# An antibody Fv against a Streptomyces family I36 peptidase inhibitor

The starting design was an antibody Fv whose loops rested across the strands and adjoining loops of its target, a peptidase inhibitor family I36 protein from an unclassified Streptomyces. Nothing was measured in a laboratory: every structure and every effect was a computed prediction.

Target sequence: MRRSVLKARITRSAGVALAAGVIGMGVMTTPAQAAAGSCYRDSICVWSKENFKGRYGRVEAQARHCTSSRSVGARSINNNTRFMLNMYSKTNCKGRVFSLNWGTKMKDGFPFPVKSFKTM

Starting design: VH: EVQLVESGGGLVQPGGSLRLSCAASGFTFGNYEMHWVRQAPGKGLEWVARIGLRSGSTRYADSVKGRFTISADTSKNTAYLQMNSLRAEDTAVYYCARQEVITIDGVPAFDYWGQGTLVTVSS VL: DIQMTQSPSSLSASVGDRVTITCRASQDNNKFGDNLLAWYQQKPGKAPKLLIYWADELQSGVPSRFSGSGSGTDFTLTISSLQPEDFATYYCQQEGIDYWTFGQGTKVEIK

Co-folded model of the target and the binder:
């Protein structure tokens, strides 16, 4: 089985990117809103659907720790930590795997629903 | 059985200090983050402070920032709220509450609350 | 920060009535996840009790006469047939990034 390079729309998670949501201030007058997929510093935030939709969960990060889903798992994620994540298709960090760099978020393109992840 | 028991409330003069405790039992303390929520007599609920037990990170409501300090001793399964420079408007019942933070689909709400401890700030 | 406004502030109802309480957020909550809203019940002299999370999911042990709905900025708690033990104050709550915000509460009183 060949490992695919994941090309999904990965963007960097900024620790305070939530406060930097004001775009086009000189021309546009709409109130600033937090960016989609906003997440606490040192947290991993997960959503059950793509594009940061569905049921929200927030995990407090701990190094080298496996965190599992109790149900459907995640289809979008914000890794707002300094850890790389190994993300797994089954609970208890089993099954197929792909990785997500520290400080990034991924809105879609998961090869499977993420049922667990391990902080590296 | 899950329990959260607040203590340390009482009568204090403006400018004074108190330290509240929230003793936890019946669950794995480090699987949760801890919050303080207060309720002035006859008024609604106001969030006060949060501590993450794995990271030690803290957050405060603007109304208490610089005066209150949340902390925890994980060896004693206890969270604390140090309240300094108390004002009459800090008079309230203070609740501690927990939120699970270790599962991907944990409940994003305060699923258990203590019974509260009364703080009265008056001359 | 998101402001939460409940309507009405109070209401009077009889046992068996259908009760509807609304909660309105000052900004769209979709940016922090769909339906990220909780409802709590508080009886006099008691701590709040979680009823509903994710806007429409009942907490374990909560009677099925309670239901929640809504998304974005507008959310509703419904009690389909009010019981004597349901006379209480109800609060909605949202998690923001670095803050937690409650509605001002809705007191449900016996008529």
């Amino acid at each position: 089985m060949r490992r695919s390079v994941l090309k999904a729309r990965i963007t960097r998670s900024a620790g305070v990117a939530l406060a930097a949501g004001v775009i086009g201030m000189g021309v546009m007058t709409t109130p600033a809103q937090a960016a989609a997929g906003s997440c606490y510093r040192d947290s991993i935030c997960v959503w059950s659907k793509e594009n940061f939709k569905g049921r929200y969960g927030r995990v407090e990060a701990q190094a080298r720790h496996c965190t599992s889903s109790r149900s459907v798992g995640a289809r979008s994620i914000n890794n707002n930590t300094r850890f790389m994540l190994n993300m797994y298709s089954k609970t208890n960090c089993k099954g197929r795997v792909f990785s997500l760099n520290w400080g990034t978020k991924m809105k879609d393109g998961f090869p499977f629903p993420v049922k667990s992840f391990k902080t590296m | 059985e899950v329990q959260l028991v607040e203590s340390g409330g009482g009568l204090v003069q403006p400018g004074g200090s108190l330290r509240l405790s929230c003793a936890a039992s019946g669950f794995t303390f480090g699987n949760y983050e801890m919050h303080w929520v207060r309720q002035a007599p006859g008024k609604g609920l106001e969030w006060v402070a949060r501590i993450g037990l794995r990271s030690g990170s803290t957050r405060y409501a603007d109304s208490v920032k610089g005066r209150f300090t949340i902390s925890a001793d994980t060896s004693k399964n206890t969270a604390y709220l140090q309240m300094n420079s108390l004002r009459a408007e800090d008079t309230a019942v203070y609740y501690c509450a927990r939120q699970e933070v270790i599962t991907i689909d944990g409940v994003p709400a305060f699923d258990y609350w203590g019974q509260g401890t009364l703080v009265t700030v008056s001359s | 920060d998101i402001q939460m406004t409940q309507s009405p502030s109070s209401l009077s109802a009889s046992v068996g009535d259908r009760v509807t309480i609304t909660c309105r957020a000052s900004q769209d909550n979709n940016k922090f996840g769909d339906n990220l809203l909780a409802w709590y019940q508080q009886k006099p002299g008691k701590a709040p009790k979680l009823l509903i999370y994710w806007a429409d999911e009942l907490q374990s042990g909560v009677p099925s006469r309670f239901s929640g709905s809504g998304s974005g900025t507008d959310f509703t708690l419904t009690i389909s047939s009010l019981q004597p033990e349901d006379f209480a104050t109800y609060y909605c709550q949202q998690e923001g990034i670095d803050y937690w915000t409650f509605g001002q509460g809705t007191k449900v009183e016996i008529k």

The prefixes H: and L: mark the binder's heavy and light chains, and target residues have no prefix. Numbering is sequential along each chain, without an antibody numbering scheme.

CDR-H2 lay against Glu60, while CDR-H3 reached Val46 and the stretch from Ser68 to Ser71. H:Glu33 and L:Glu95 formed salt bridges with Arg58. The light chain also met Ala34, Tyr40 and the run from Gly54 to Tyr56.

## The light chain around Tyr40 and Tyr56

Trial 1 introduced L:F32M in CDR-L1, where the phenylalanine had rested on Ala34. Carrying this mutation, the modelled complex appeared more stable than the starting one, and the design became the running best. The methionine lay against Tyr40 and Tyr56, perhaps because a flexible side chain fitted these aromatic rings more easily than a rigid one.

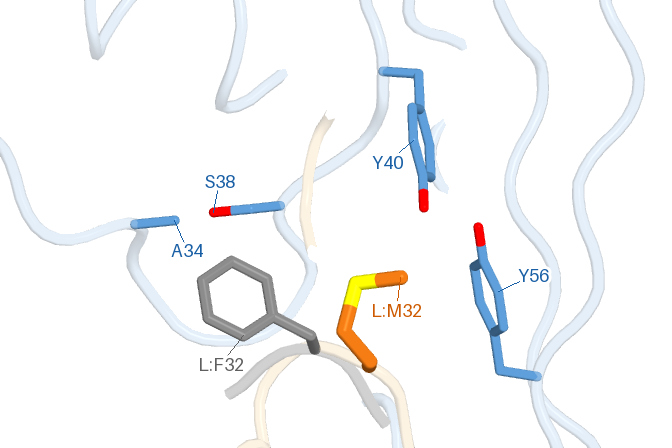
L:F32M, with the old side chain in gray, the new one in orange, and target residues Ala34, Ser38, Tyr40 and Tyr56 in blue. Only one of the repeated predictions is pictured each time, with dashes for its possible hydrogen bonds; a bond that most other predictions lack is treated as absent in the text.

Trial 2 combined H:S57T/H:I102Q/L:M32F. H:Ser57 had hydrogen-bonded to Glu60, H:Ile102 had touched Tyr56 and Gly57 while pairing backbones with Arg58, and L:Met32 had met the tyrosines. The set seemed inconsequential for predicted binding and was not kept. The threonine grazed Asp42, the glutamine bonded to the Glu60 backbone, and the phenylalanine lay on Ser38. New contacts, including a backbone bond between L:Lys31 and Ser38, may have offset the losses.

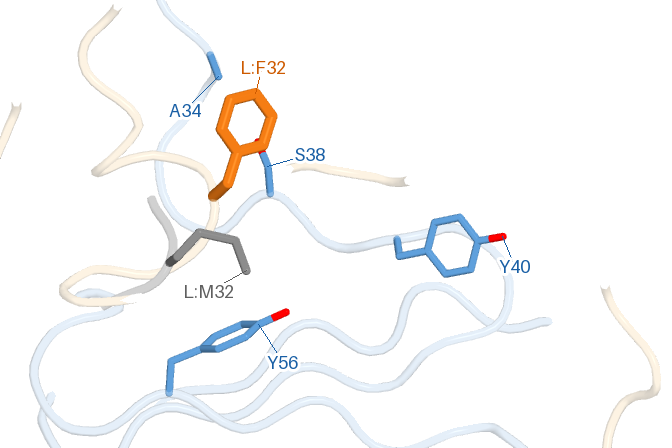
L:M32F with Ala34, Ser38, Tyr40 and Tyr56.

Trial 3 made H:S57G/L:D98E, replacing the serine bonded to Glu60 and a CDR-L3 aspartate that only brushed Tyr40. When evaluated, the pair helped predicted binding, and both mutations were carried forward. The glycine scarcely met Glu60, but nearby H:Arg59 gained a salt bridge to it. L:Glu98 lay against Tyr40 and engaged Arg41 through a salt bridge and a hydrogen bond to its backbone. The longer acid plausibly reached farther, although neither mutation was tested alone.

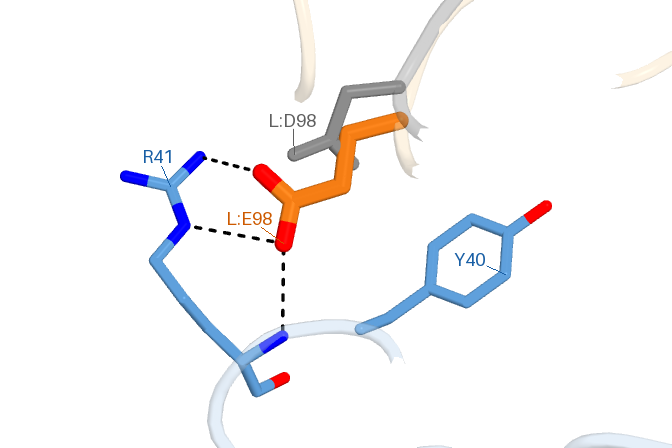
L:D98E beside Tyr40 and Arg41.

Trial 4 applied L:M32F by itself, removing the methionine from Tyr40 and Tyr56. On assessment, the binder was predicted to underperform the running best, so methionine stayed. The phenylalanine returned to Ala34, supporting the inference that the tyrosines offered the more useful surface.

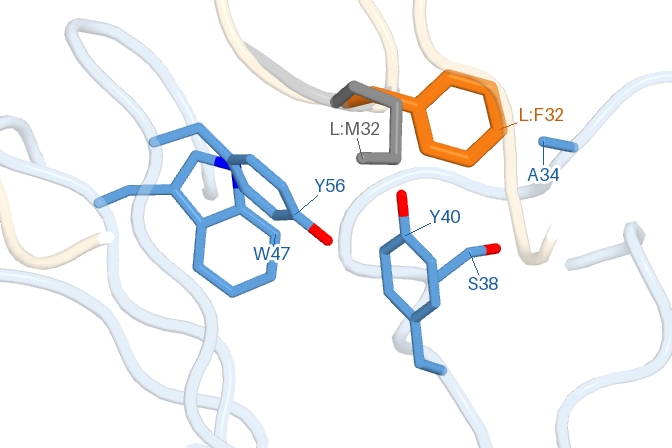
L:M32F among Ala34, Ser38, Tyr40, Trp47 and Tyr56.

## The basic side chains and the Arg70 loop

Trial 5 tested H:G57D/L:E95Y/L:I97L. H:Gly57 had sat at the edge of Glu60, and L:Ile97 on Ser38 and Tyr40. L:Glu95 had bridged to Arg58 and hydrogen-bonded to Tyr40 and Tyr56. Following these mutations, predicted binding was greatly reduced, and they were discarded. No reliable pose emerged, so new contacts could not be read. Removing an acid from Arg58 and adding one near Glu60 were both possible causes.

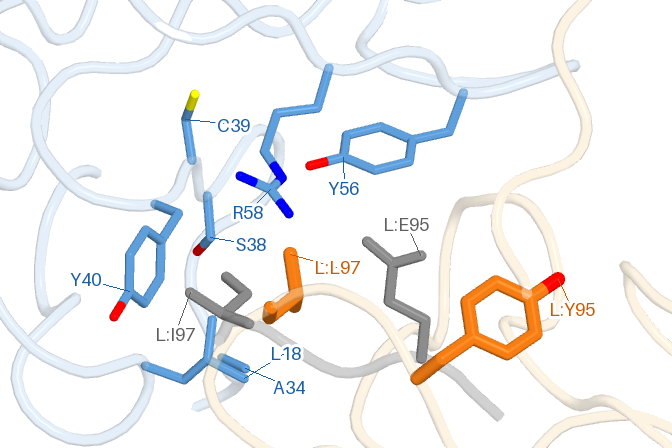
L:I97L/L:E95Y with target residues including Ser38, Tyr40, Tyr56 and Arg58.

Trial 6 made H:D105H/L:E57Y/L:E98D. H:Asp105 had hydrogen-bonded to the backbone from Arg70 to Val72, while L:Glu57 and L:Glu98 had paired with Arg55 and Arg41, respectively. The combination was strongly unfavorable for computed binding and was dropped. The binder could not be placed with confidence. Removing or shortening these acids probably spoiled the match to a basic surface, but their individual shares were unknown.

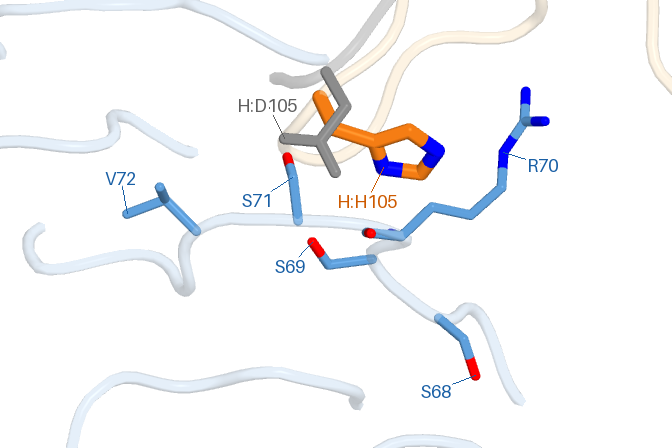
H:D105H beside the stretch from Ser68 to Val72.

Trial 7 introduced H:I104V/L:D34N. The isoleucine had nestled among Val46, Ser48, Arg55, Val72 and Ala74, and the aspartate had bonded to the Gly54 backbone. With this pair, the modelled complex appeared less stable than the running best, which stood. Valine kept similar neighbors, but asparagine only skimmed Gly54 and Tyr56, and H:Ile102 lost its backbone pairing with Arg58. The missing hydrogen bonds may have accounted for the decline.

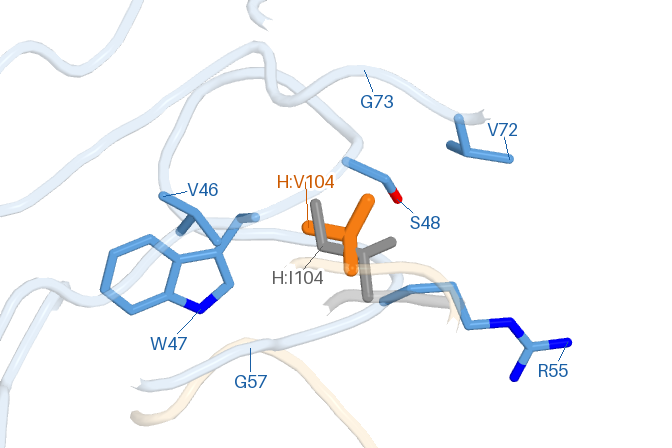
H:I104V with target residues including Val46, Trp47, Ser48, Arg55 and Val72.

Trial 8 made H:R50K in CDR-H2, where the arginine had bridged to Glu60 while lying near the like charge of Arg58. Placed in the running best, it seemed to make little difference to predicted binding and was not adopted. Lysine reproduced both relationships, suggesting that either positive side chain could serve.

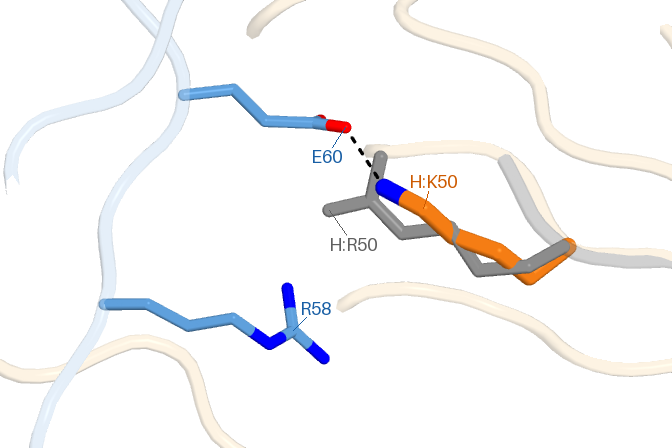
H:R50K near Arg58 and Glu60, with the old binder laid onto the new pose.

Trial 9 placed L:G96I in CDR-L3, where the glycine backbone had hydrogen-bonded to Tyr40. On evaluation, the mutation hurt predicted binding, and glycine was retained. The isoleucine lacked that bond and merely grazed Ala32, while H:Arg59 lost its links to Arg41 and Glu60. A branched side chain may have disturbed the loop enough to shift the wider interface.

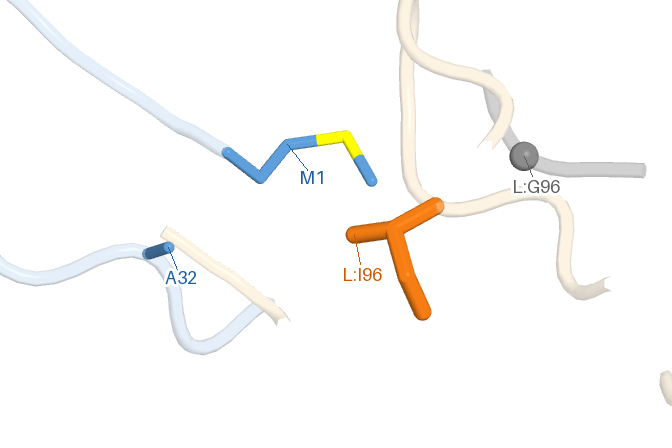
L:G96I with Met1 and Ala32 of the target.

Trial 10 paired H:E33Y/L:K31L, replacing a glutamate bridged to Arg58 and a lysine resting on Ala34. This binder was predicted to fall far short of the running best and was set aside. The tyrosine lay against Arg58 without balancing its charge, the leucine hardly reached Ser38 and Tyr56, and H:Arg59 again lost its bonds to Arg41 and Glu60. Loss of the Arg58 salt bridge was a likely cause, though it was not isolated.

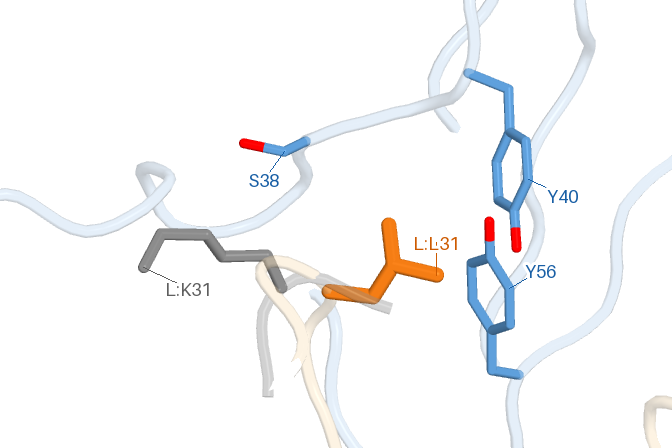
L:K31L near Ser38, Tyr40 and Tyr56, with the old binder laid onto the new pose.

Trial 11 tested H:D105E/L:M32L/L:D34N, at residues that had held the Arg70 loop, the tyrosine pair and Gly54, respectively. After these conservative mutations, expected binding was reduced, and none was kept. The glutamate still hydrogen-bonded to the loop, but the leucine made only glancing contacts and the asparagine had no steady partner. That pattern pointed tentatively to the light chain.

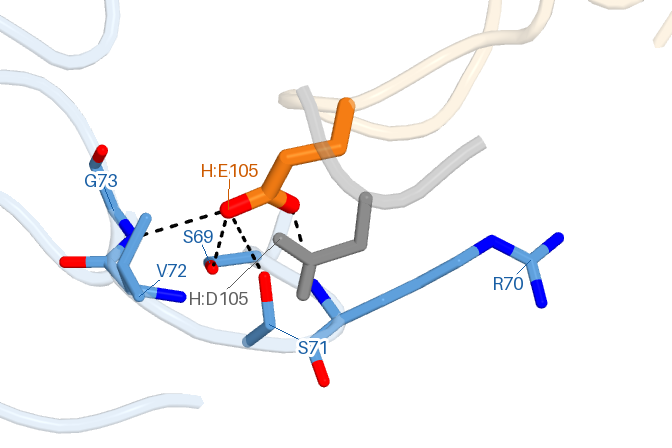
H:D105E beside the loop from Ser69 to Gly73.

Trial 12 made H:D105T alone, replacing the aspartate bonded to Ser71 and the surrounding backbone. The mutation was unfavorable for predicted binding, so aspartate remained. Threonine only brushed Arg70 and Val72. A carboxylate, which readily accepts hydrogen bonds from backbone amides, probably suited this loop better than a neutral hydroxyl.

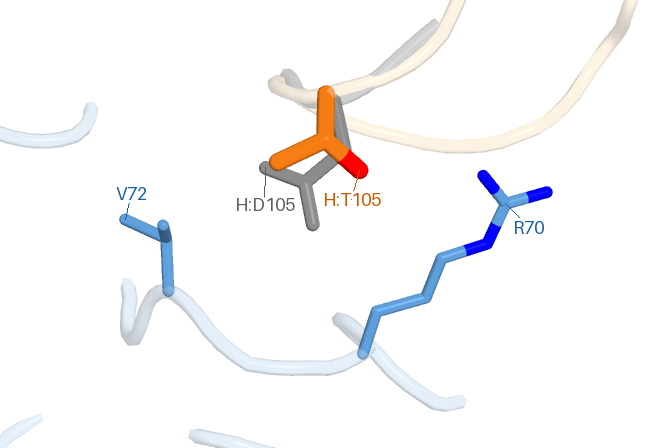
H:D105T near Arg70 and Val72, with the old binder laid onto the new pose.

## CDR-H3 against the strands

Trial 13 introduced H:V101E/H:I102F. The valine had touched Val59, and the isoleucine had run along Tyr56, Gly57 and Arg58. Carrying both, the modelled complex appeared more stable, and this design became the running best. H:Phe102 spread across Val46, Gly57 to Val59, Thr67, Ser69 and Phe117, while H:Arg54 gained hydrogen bonds to Gln62 and the Glu60 backbone. H:Glu101 stayed on Val59 despite the like charge of nearby Glu60. Broader packing by the ring was a plausible explanation, but the gain could be assigned only to the pair.

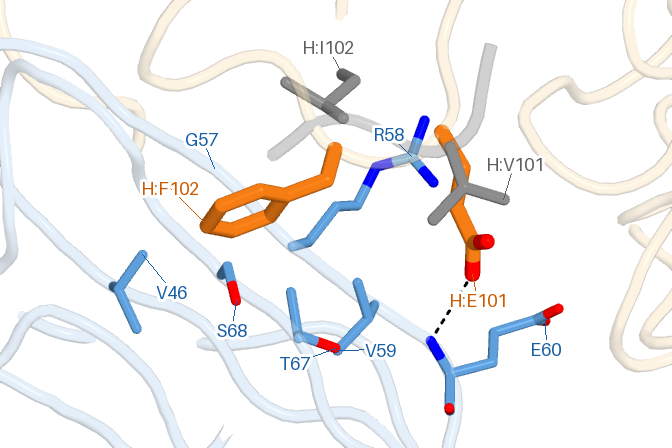
H:I102F/H:V101E with Val46, Gly57 to Glu60, Thr67 and Ser68.

Trial 14 made H:E101I/H:I104D. The glutamate had rested on Val59, and the isoleucine among Val46, Trp47, Ser48, Arg55, Tyr56 and Val72. In the running best, the pair seemed highly unfavorable to predicted binding and was rejected. H:Ile101 made little contact, and H:Asp104 left the isoleucine's site to hydrogen-bond along Ser69 to Ser71. Those polar bonds apparently did not repay the lost packing.

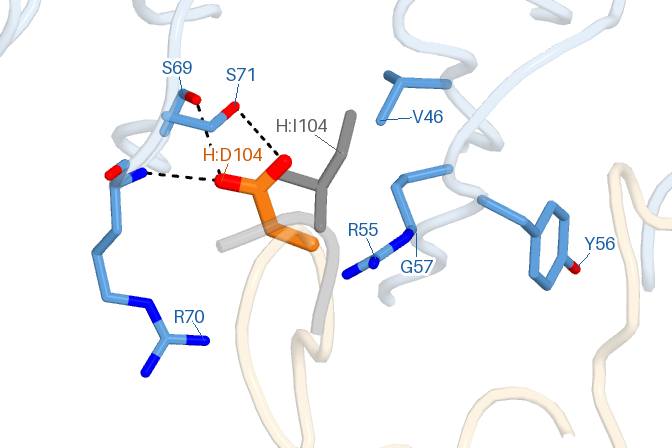
H:I104D with Val46, Arg55 to Gly57, and Ser69 to Ser71.

Trial 15 combined H:I104V/H:D105L, changing the same isoleucine and the aspartate bonded to the Arg70 loop. When evaluated, the pair severely hurt computed binding, leaving the running best unchanged. Valine scarcely reached Val46 and Gly57, and leucine lay on Ser71 without the aspartate's hydrogen bonds. Weakening adjacent nonpolar and polar anchors together may have loosened CDR-H3.

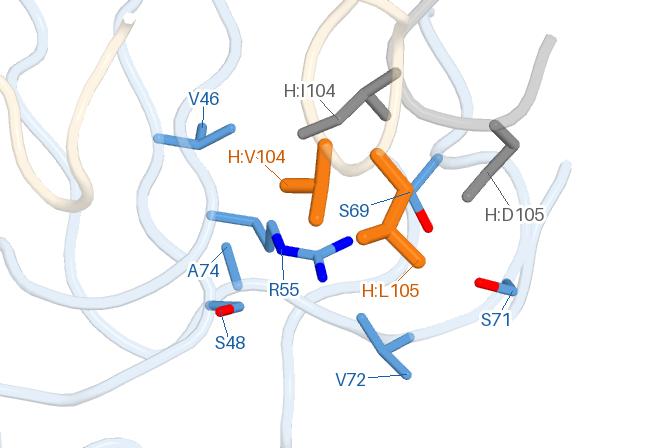
H:I104V/H:D105L with Val46, Ser48, Arg55, Ser69, Ser71, Val72 and Ala74.

## CDR-L1 and the Glu60 contact

Trial 16 tested H:R50K/L:N30P/L:K31L. H:Arg50 had bridged to Glu60, L:Asn30 had grazed Phe52, and L:Lys31 had rested on Ala34. On assessment, the binder was predicted to outperform the running best and replaced it. H:Lys50 kept the salt bridge, while L:Leu31 settled on Tyr40 and Tyr56 and bonded through its backbone to Trp47. L:Met32 left Tyr56 and gained Ala36, L:Gly33 paired backbones with Phe52, and L:Asp34 bridged to Arg55.

Because H:R50K alone had been neutral earlier, the rearranged CDR-L1 was the likelier source of the gain. Proline may have helped position the leucine, which had made little contact in trial 10, although other residues also differed between those designs.

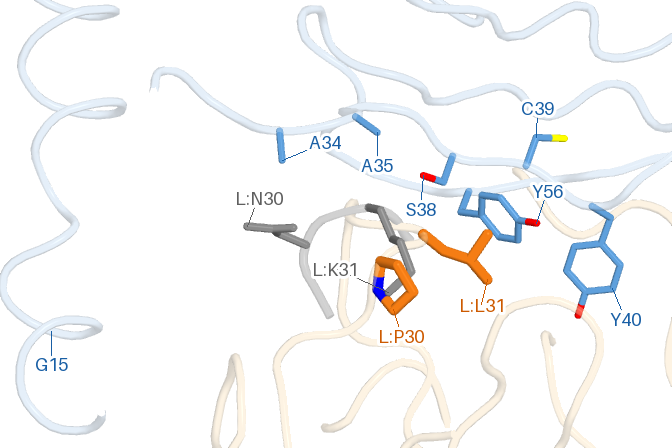
L:K31L/L:N30P with target residues including Ala34, Ser38, Tyr40 and Tyr56.

## The whole interface

The design from trial 16 was the overall best, with a confidently modelled interface and predicted binding far better than at the start. It carried H:R50K/H:S57G/H:V101E/H:I102F and L:N30P/L:K31L/L:F32M/L:D98E.

Final design: VH: EVQLVESGGGLVQPGGSLRLSCAASGFTFGNYEMHWVRQAPGKGLEWVAKIGLRSGGTRYADSVKGRFTISADTSKNTAYLQMNSLRAEDTAVYYCARQEEFTIDGVPAFDYWGQGTLVTVSS VL: DIQMTQSPSSLSASVGDRVTITCRASQDNPLMGDNLLAWYQQKPGKAPKLLIYWADELQSGVPSRFSGSGSGTDFTLTISSLQPEDFATYYCQQEGIEYWTFGQGTKVEIK

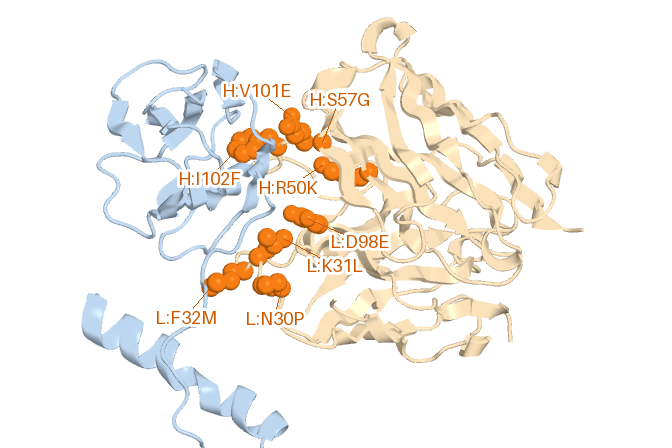
The whole final complex, with the target in pale blue, the binder in pale orange, and side chains that differ from the start as orange spheres.

The predictions favored acids facing the target's arginines: H:Glu33 and L:Glu95 at Arg58, L:Asp34 and L:Glu57 at Arg55, L:Glu98 at Arg41, and H:Glu100 at Arg70. Most were supported by contacts or combined mutations, whereas H:Asp105, the carboxylate on the Arg70 loop backbone, also proved preferable in a single mutation. Glu60 was met by positive side chains, H:Arg59 and either lysine or arginine at H:50.

For packing, the favored designs placed an aromatic ring at H:102 against the strands, isoleucine at H:104 beside Val72, and flexible nonpolar residues at L:31 and L:32, following L:Pro30, so that CDR-L1 could cover Tyr40 and Tyr56. The predictions argued against phenylalanine at L:32, bulk in place of L:Gly96, and a neutral residue at H:105. With the lesser certainty of combined mutations, they also disfavored shrinking or charging H:Ile104, neutralizing L:Asp34, and trading salt-bridging glutamates for tyrosine.